Swaps in a nanobody against a ribosome-associated heat shock protein

The target is a Synergistales ribosome-associated heat shock protein implicated in recycling the 50S subunit.

Target sequence: MRLDKYLKLSCLVKRRSVAAEMIDAGAVRLNGRPVKPASDVSDGDIVSVAFPFRLVEARVISSDERALRRGEPAAEIVAERRLDPEKNPWDDQAESLQGGHK

Starting nanobody, numbered sequentially along the chain: QVQLVETGGGLVQPGGSLRLSCTASGFTFDDYAMNWVRQAPGKGLEWLSGIDDDGSNTYYADSVKGRFTISRDNAKNTLYLQMNSLQPDDTAVYFCAKDVLGGFYLTPGNPHIIWGQGTQVTVSS

Predicted starting complex, target first:
Amino acid sequence: MRLDKYLKLSCLVKRRSVAAEMIDAGAVRLNGRPVKPASDVSDGDIVSVAFPFRLVEARVISSDERALRRGEPAAEIVAERRLDPEKNPWDDQAESLQGGHK
Amino acid sequence: QVQLVETGGGLVQPGGSLRLSCTASGFTFDDYAMNWVRQAPGKGLEWLSGIDDDGSNTYYADSVKGRFTISRDNAKNTLYLQMNSLQPDDTAVYFCAKDVLGGFYLTPGNPHIIWGQGTQVTVSS
């Protein structure tokens, strides 16, 4: 399933066009990596969404469109934290990776 | 066409109050978080306050917490900033910004951030 469609069908984002805008701006990562709106989502993936004031990380439970349209669970929230508006929302992961070399 | 227009700036004495307004057009206002930022003379942009798309949560920089109040009226496509206890250091151009992103992305070069023209606030004796 396309990532922008998944974000909308999972109700993580209200509109697919807003989801596409967030992805294009770099506010969404898939398994820790930058992505495009057309990137494919699979069950077990970790989707990280930097909303304006919080970051939410979710495990993909189902990427099946029929199941999601029936209201079956799409995502499990695995982390949520408040964002400092002046700090890079990805610094903890990026700096951890850099610091992990030591 | 997407547009943000700030109004309500002016000259005020120290300790005074102003209410800024930001009127939005050309997009679905209630889909987006909104922010107030300011730029003092010769300084960079300073984020002041943010509000969620439905107004359920508000956020403030420490420098304005307790003095400024952000609010929105989604029926009128309007964002507000009530500024109390103004001091000379609050002198700046004040901008509203449409935000679909985390606050880190509130930079002048980001094509996904829409800024208004700004309104001047001057706090002086």

All structures and outcomes here are computed rather than measured, so read every effect on binding as a prediction.

1. Suppose Gly102Tyr is introduced into the nanobody's CDR3 loop. Is binding predicted to drop? No, it is predicted to stay level. Glycine only grazes target Ala50, Phe51 and Pro52, while tyrosine rests against target Ala50 and Pro89. The added packing brings no evident benefit, so the starting nanobody remains the working design, on which the next swap is made.

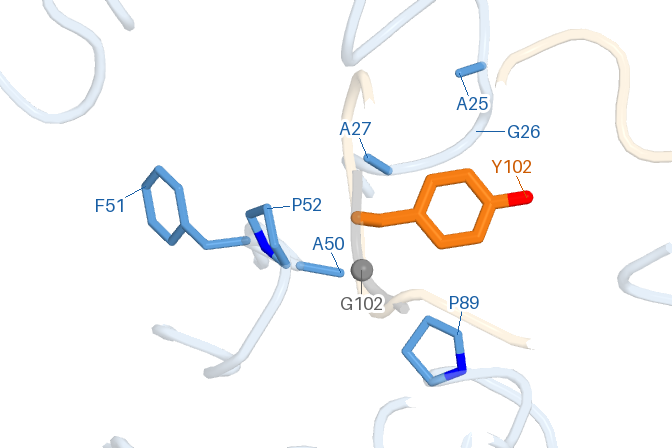
Gly102Tyr near target Ala50, Pro52 and Pro89, with the old side chain gray, the new one orange and target residues blue. In every panel, a dashed line is a polar contact in that particular model; the text follows the consensus of the predictions, so the two can differ.

2. Is the Asp31Asn design a stronger or weaker binder than the working design? Neither, it is predicted to be about on par. Neutralizing this CDR1 residue removes its salt bridges to target Lys14 and Arg15. Binder Asp30 and Phe104 also lose backbone hydrogen bonds, while binder Trp47 gains one to target Glu86. The salt bridges seem dispensable here, but the swap is not kept.

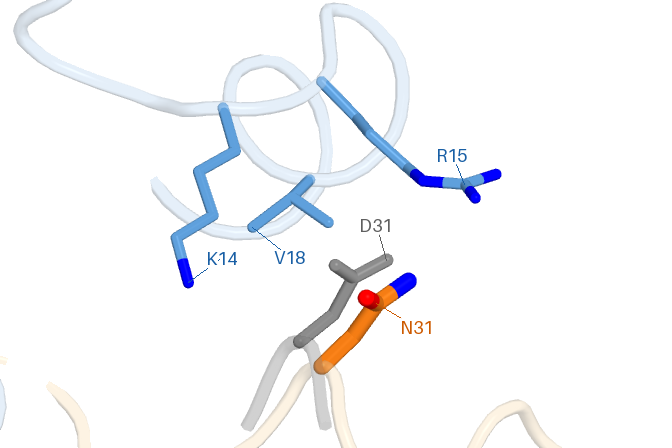
Asp31Asn beside target Lys14, Arg15 and Val18.

3. Should I expect Tyr59Val with Tyr105Leu to leave binding intact, or change it? Expect it to stay intact. In CDR2, valine keeps tyrosine's contact with target Phe53 and trades target Arg82 for Pro85. In CDR3, leucine gives up the packing against target Pro89 and the hydrogen bond to target Trp90. Neither tyrosine looks essential in this setting, though both stay.

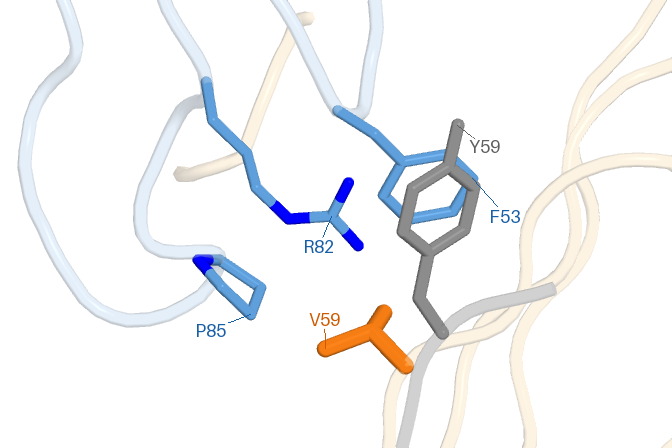
Tyr59Val beside target Phe53, Arg82 and Pro85.

4. Could you check whether Ile51Ala gives the target a stronger partner? The prediction is an equivalent one. This CDR2 position only brushes target Phe53 with either side chain, so trimming it probably takes little from the interface. The working design is unchanged.

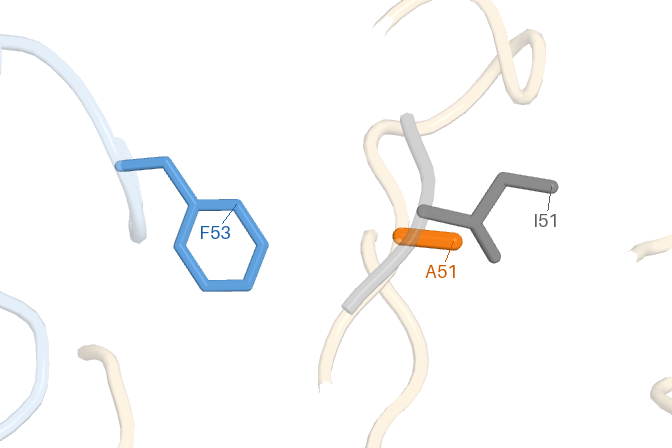
Ile51Ala near target Phe53.

5. Does Leu101Phe reduce binding to the target? No, it increases predicted binding. Leucine in CDR3 lies against target Ala25 and Ala27. Phenylalanine keeps both and also reaches target Gly26, Ala50 and Pro89. A broad, flat ring plausibly covers this patch of small, nonpolar residues more fully. Phe101 enters the working design.

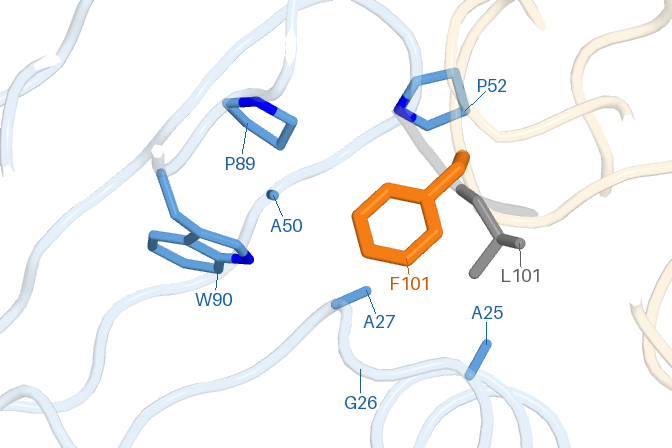
Leu101Phe among target Ala25, Gly26, Ala27, Ala50 and Pro89.

6. Assume Leu106Ala is introduced. Is binding predicted to drop? No, it is predicted to hold level. Neither side chain at this CDR3 position makes lasting contact with the target, which probably explains why shortening it matters so little. Leucine stays.

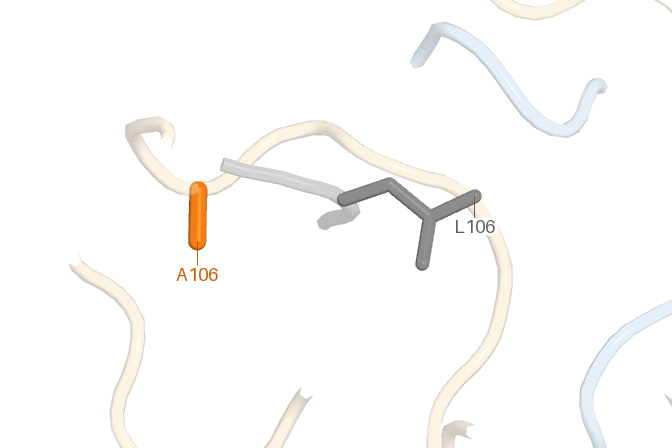
Leu106Ala, with the old binder laid onto the new pose and no target residue close enough to draw.

7. Is the Tyr105Gly design stronger or weaker than the working design? Neither, its computed binding is about the same. Tyrosine by now leans on target Asn88 and hydrogen-bonds to it. Glycine loses both interactions, and binder Phe101 slips off target Ala50. The tyrosine again appears expendable, but glycine is not adopted.

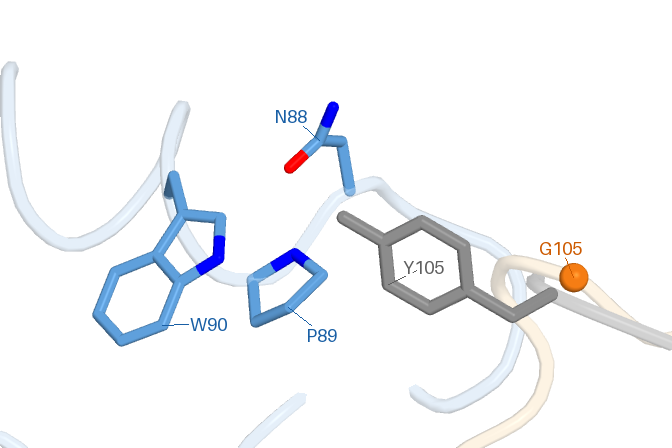
Tyr105Gly near target Asn88, Pro89 and Trp90.

8. Should I expect Ile51Gln to preserve binding, or change it? It is predicted to preserve it. Glutamine, like isoleucine, hardly meets target Phe53. Binder Trp47 and Gly102 gain backbone hydrogen bonds to target Glu86 and Ala50 respectively, while binder Phe101 loses its packing against that alanine. With no net gain, Ile51 remains.

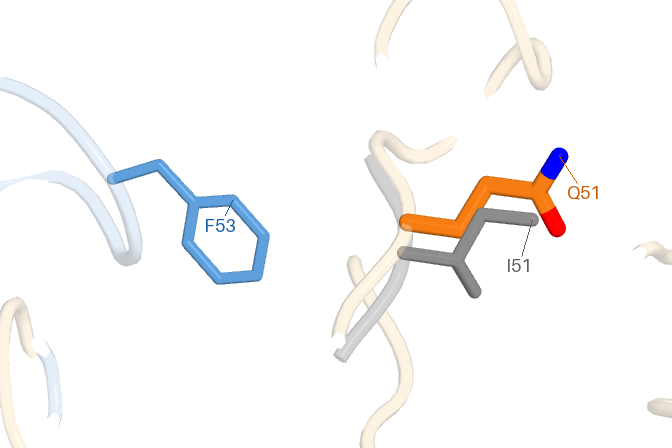
Ile51Gln near target Phe53.

9. Could you check whether Phe101Met with Tyr105Pro makes a stronger partner for the target? Yes, a stronger one is predicted. Methionine holds target Gly26, Ala27 and Pro89 but releases Ala25 and Ala50. Proline gives up target Asn88 and only skims Pro85. Meanwhile, binder Gly102 forms a backbone hydrogen bond with target Phe51, and binder Leu106 settles against target Glu86. Proline may stiffen CDR3 in a useful shape, but neither swap can be credited alone. Both carry forward.

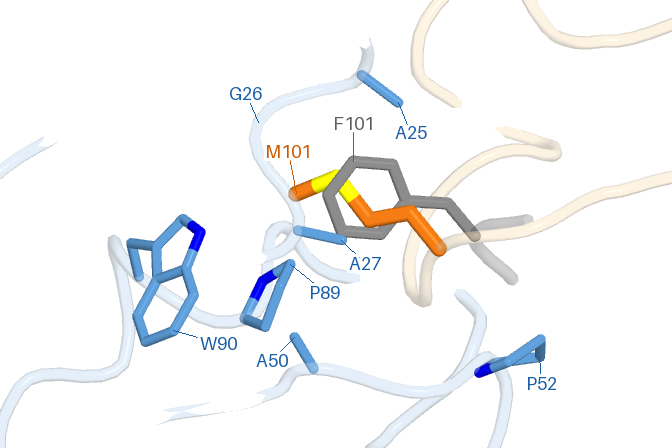
Phe101Met among target Ala25, Gly26, Ala27, Ala50 and Pro89.

10. Does Gly50Ser reduce binding? Yes, the predicted loss is large. This CDR2 glycine sits at the edge of contact with target Phe53. With serine, the complex cannot be placed reliably, so its contacts are unknown. There may be no room for even a small side chain, though that is a guess. Glycine stays.

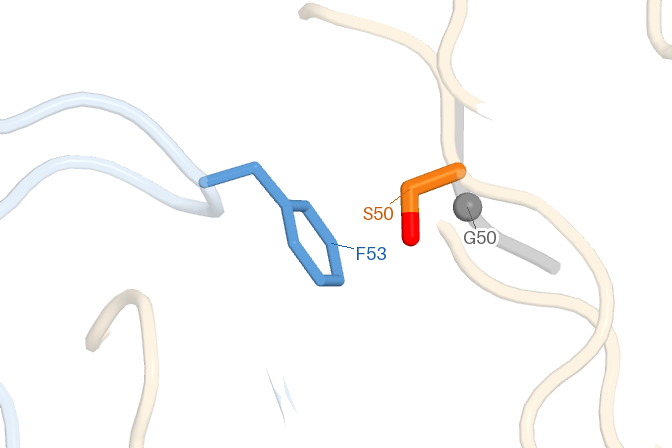
Gly50Ser near target Phe53.

11. Suppose Gly103Ile is introduced. Is binding predicted to fall? No, it is predicted to rise. Glycine in CDR3 only grazes the target loop around Pro85. Isoleucine packs against target Pro85 and Glu86, and its backbone hydrogen-bonds to that of Pro85. Binder Met101 and Phe104 gain packing, although the recent contacts of binder Gly102 and Leu106 fade. A branched, nonpolar side chain probably both fills space and steadies the backbone. Ile103 joins the working design.

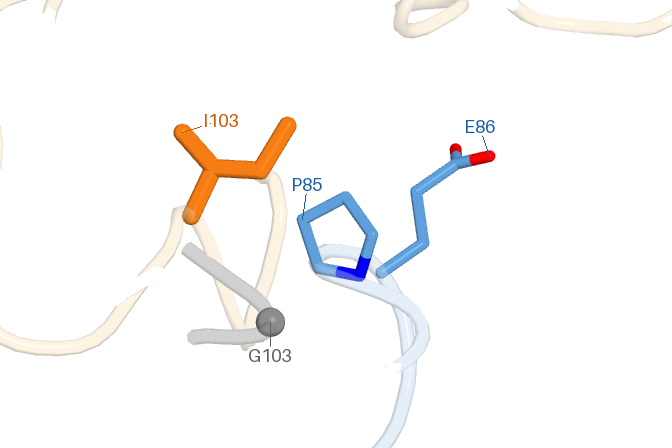
Gly103Ile beside target Pro85 and Glu86, with the old binder laid onto the new pose.

12. Is the design with Met101Leu and Ile103Gly a stronger or weaker binder? Far weaker, by prediction. Leucine retains target Ala25 and Ala27 but misses Gly26 and Pro89. Glycine loses the packing against target Pro85 and Glu86, and neither it nor binder Phe104 hydrogen-bonds to Pro85. This agrees with the earlier single swaps at these positions, although the loss cannot be divided between them. Both are dropped.

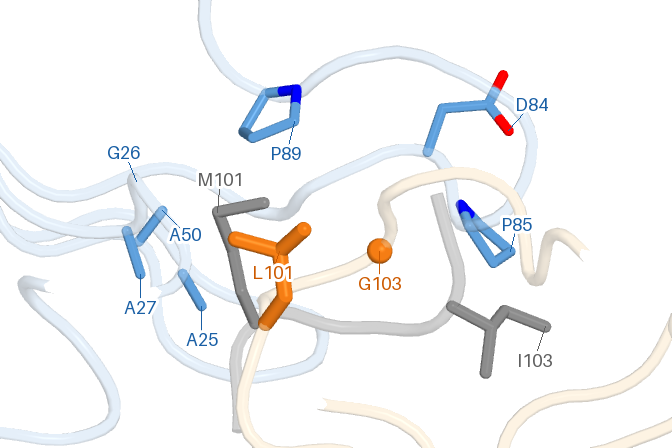
Met101Leu and Ile103Gly near target Ala25, Gly26, Ala27, Pro85 and Pro89.

13. Should I expect Tyr59Met to leave binding intact, or change it? Expect a change, much for the worse. Methionine keeps tyrosine's contact with target Phe53 and adds Pro85. However, binder Met101 leaves target Ala25, and binder Phe104 loses its backbone bond to target Pro85. Design 3 tolerates both valine here and the loss of that bond, so the contacts do not readily explain so large a drop. Tyr59 stays.

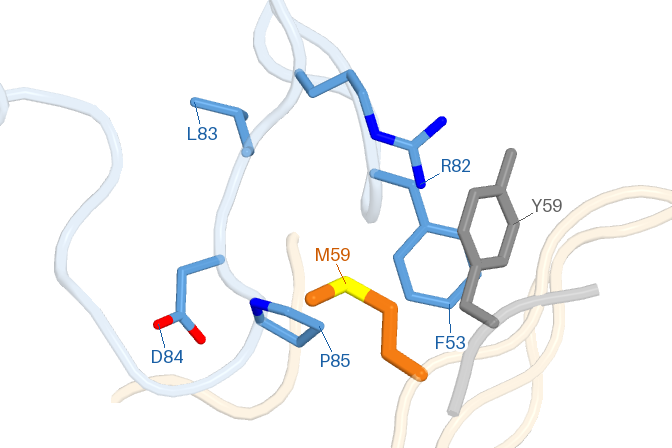
Tyr59Met beside target Phe53, Arg82 and Pro85.

14. Could you check whether Asp31Gly with Tyr59Glu gives the target a stronger partner? The prediction is a much weaker one. Glycine loses the salt bridge to target Arg15 and the packing against Arg15 and Val18. Glutamate still meets target Phe53 and pairs with target Arg82, while binder Asp30 and Asp54 pair with target Arg15 and Lys14 respectively. The same CDR3 contacts vanish as in design 13. The new salt bridges apparently cannot offset the cost of one or both swaps, and neither is kept.

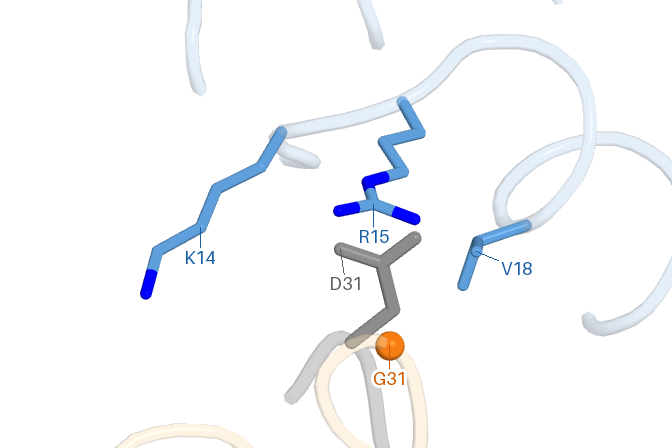
Asp31Gly beside target Lys14, Arg15 and Val18.

15. Does Gly102Tyr with Ile103Leu reduce binding? Yes, it reduces modelled binding. Tyrosine gains packing against target Ala27, Ala50 and Pro89, but binder Met101 loses target Gly26 and Pro89. Leucine only brushes target Pro85, without isoleucine's packing or backbone bond. Tyrosine may compete with its neighbor, or leucine may branch in a less useful place. Tyrosine alone is neutral in design 1, but in a different CDR3. The pair is set aside.

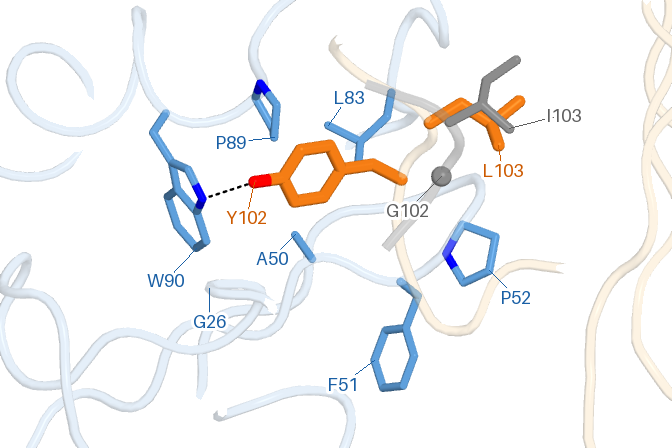
Gly102Tyr and Ile103Leu with target Gly26, Ala50, Pro52 and Pro89.

16. Assume Leu106Phe is introduced. Is binding predicted to drop? Yes, it is. Leucine lightly touches target Glu86, whereas phenylalanine finds no stable contact, and binder Ile103 stops packing against target Pro85. Since alanine is tolerated in design 6, the trouble may be extra bulk disturbing the loop. Leu106 remains.

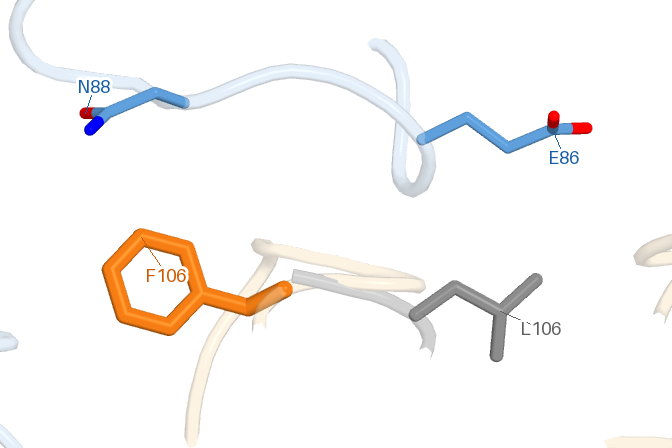
Leu106Phe near target Glu86 and Asn88.

17. Is the design with Asp99Thr and Met101Phe stronger or weaker than the working design? Stronger, as computed. Position 99 in CDR3 only skims target Pro52 with either residue. Phenylalanine keeps all of methionine's contacts and adds target Ala50, while binder Phe104 gains target Pro89 and loses its backbone bond to target Pro85. Fuller coverage by the ring could help, as could removing a charge near a nonpolar surface, but the two are not separated here. Both swaps carry forward.

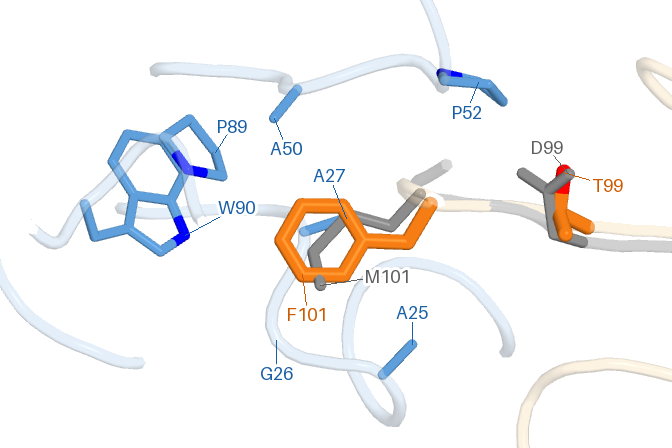
Met101Phe and Asp99Thr with target Ala25, Ala27, Ala50, Pro52 and Pro89.

18. Should I expect Tyr59Val with Ile103Val to leave binding as it is, or change it? Expect a change for the worse. Val59 still meets target Phe53. Val103 keeps the backbone bond to target Pro85 and the contact with Glu86, but no longer packs against the proline. Isoleucine's extra carbon may matter, though losing the tyrosine could also contribute. Neither swap is adopted.

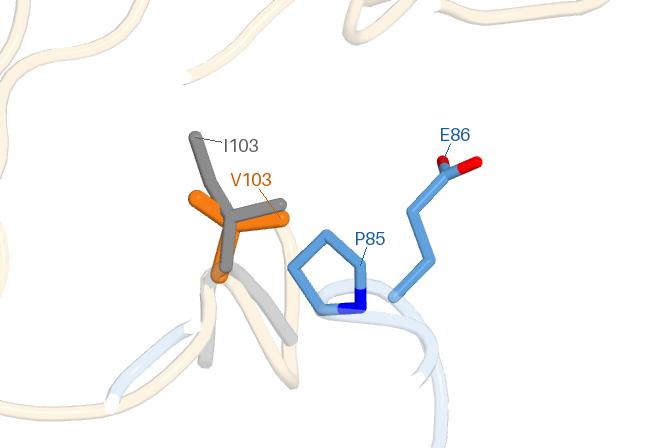
Ile103Val beside target Pro85 and Glu86.

19. Could you check whether Thr99Ile with Val100Thr makes a stronger partner? The prediction is a far weaker one. Ile99 rests more firmly on target Pro52, and Thr100 keeps valine's contacts with target Glu21 and Met22. Yet binder Phe101 loses target Gly26, Ala50 and Pro89. Added bulk at 99 or polarity at 100 may shift the ring off much of its patch. Both swaps are dropped.

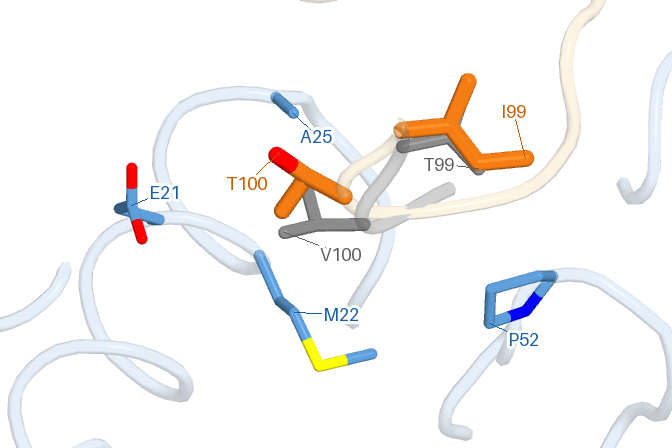
Val100Thr and Thr99Ile near target Glu21, Met22, Ala25 and Pro52.

The best overall is design 17, which differs from the start by Asp99Thr, Leu101Phe, Gly103Ile and Tyr105Pro, all in CDR3. It is predicted to bind far better than the starting nanobody, and its interface is modelled with confidence.

Final sequence: QVQLVETGGGLVQPGGSLRLSCTASGFTFDDYAMNWVRQAPGKGLEWLSGIDDDGSNTYYADSVKGRFTISRDNAKNTLYLQMNSLQPDDTAVYFCAKTVFGIFPLTPGNPHIIWGQGTQVTVSS

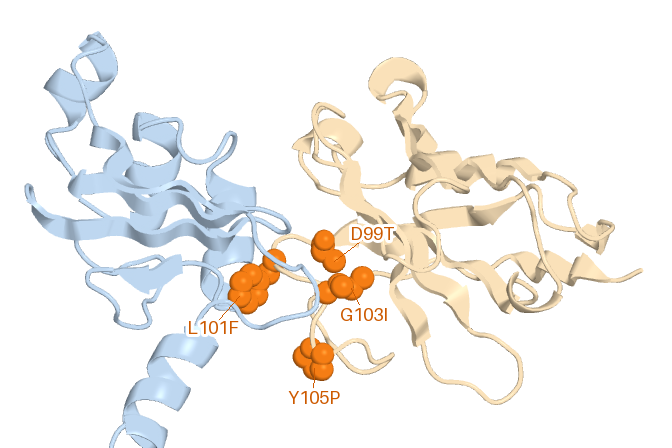
The whole final complex, with the target pale blue, the binder pale orange and side chains that differ from the start as orange spheres.

What does this target want from a binder? The predictions chiefly favor nonpolar packing from CDR3. Binder position 101 does well with phenylalanine or methionine, which reach target Gly26 and Pro89 where leucine does not. At 103 they favor isoleucine, which combines packing against target Pro85 and Glu86 with a backbone hydrogen bond. Binder Phe104 covers the adjoining target loop from Glu86 to Pro89. Binder Thr99 and Pro105 make little contact, and each is supported only as part of a pair.

Around this core, the favored design keeps binder Ala33 and Tyr59 on target Phe53, binder Trp47 on target Pro85 and Glu86, and binder Val100 and His112 along the target helix from Glu21 to Ala25. Binder Asp31, Asp53 and Lys98 form salt bridges with target Arg15, Lys14 and Glu21 respectively, and binder Tyr32 hydrogen-bonds to that glutamate. Most of these positions are untested, and the charge at 31 appears optional in the starting nanobody.

The predictions argue against serine at binder position 50, phenylalanine at 106, the pairing of Ile99 with Thr100, and replacing Tyr59 once CDR3 is reshaped. They give little reason to add packing or salt bridges elsewhere if doing so loosens the hold of binder positions 101 and 103.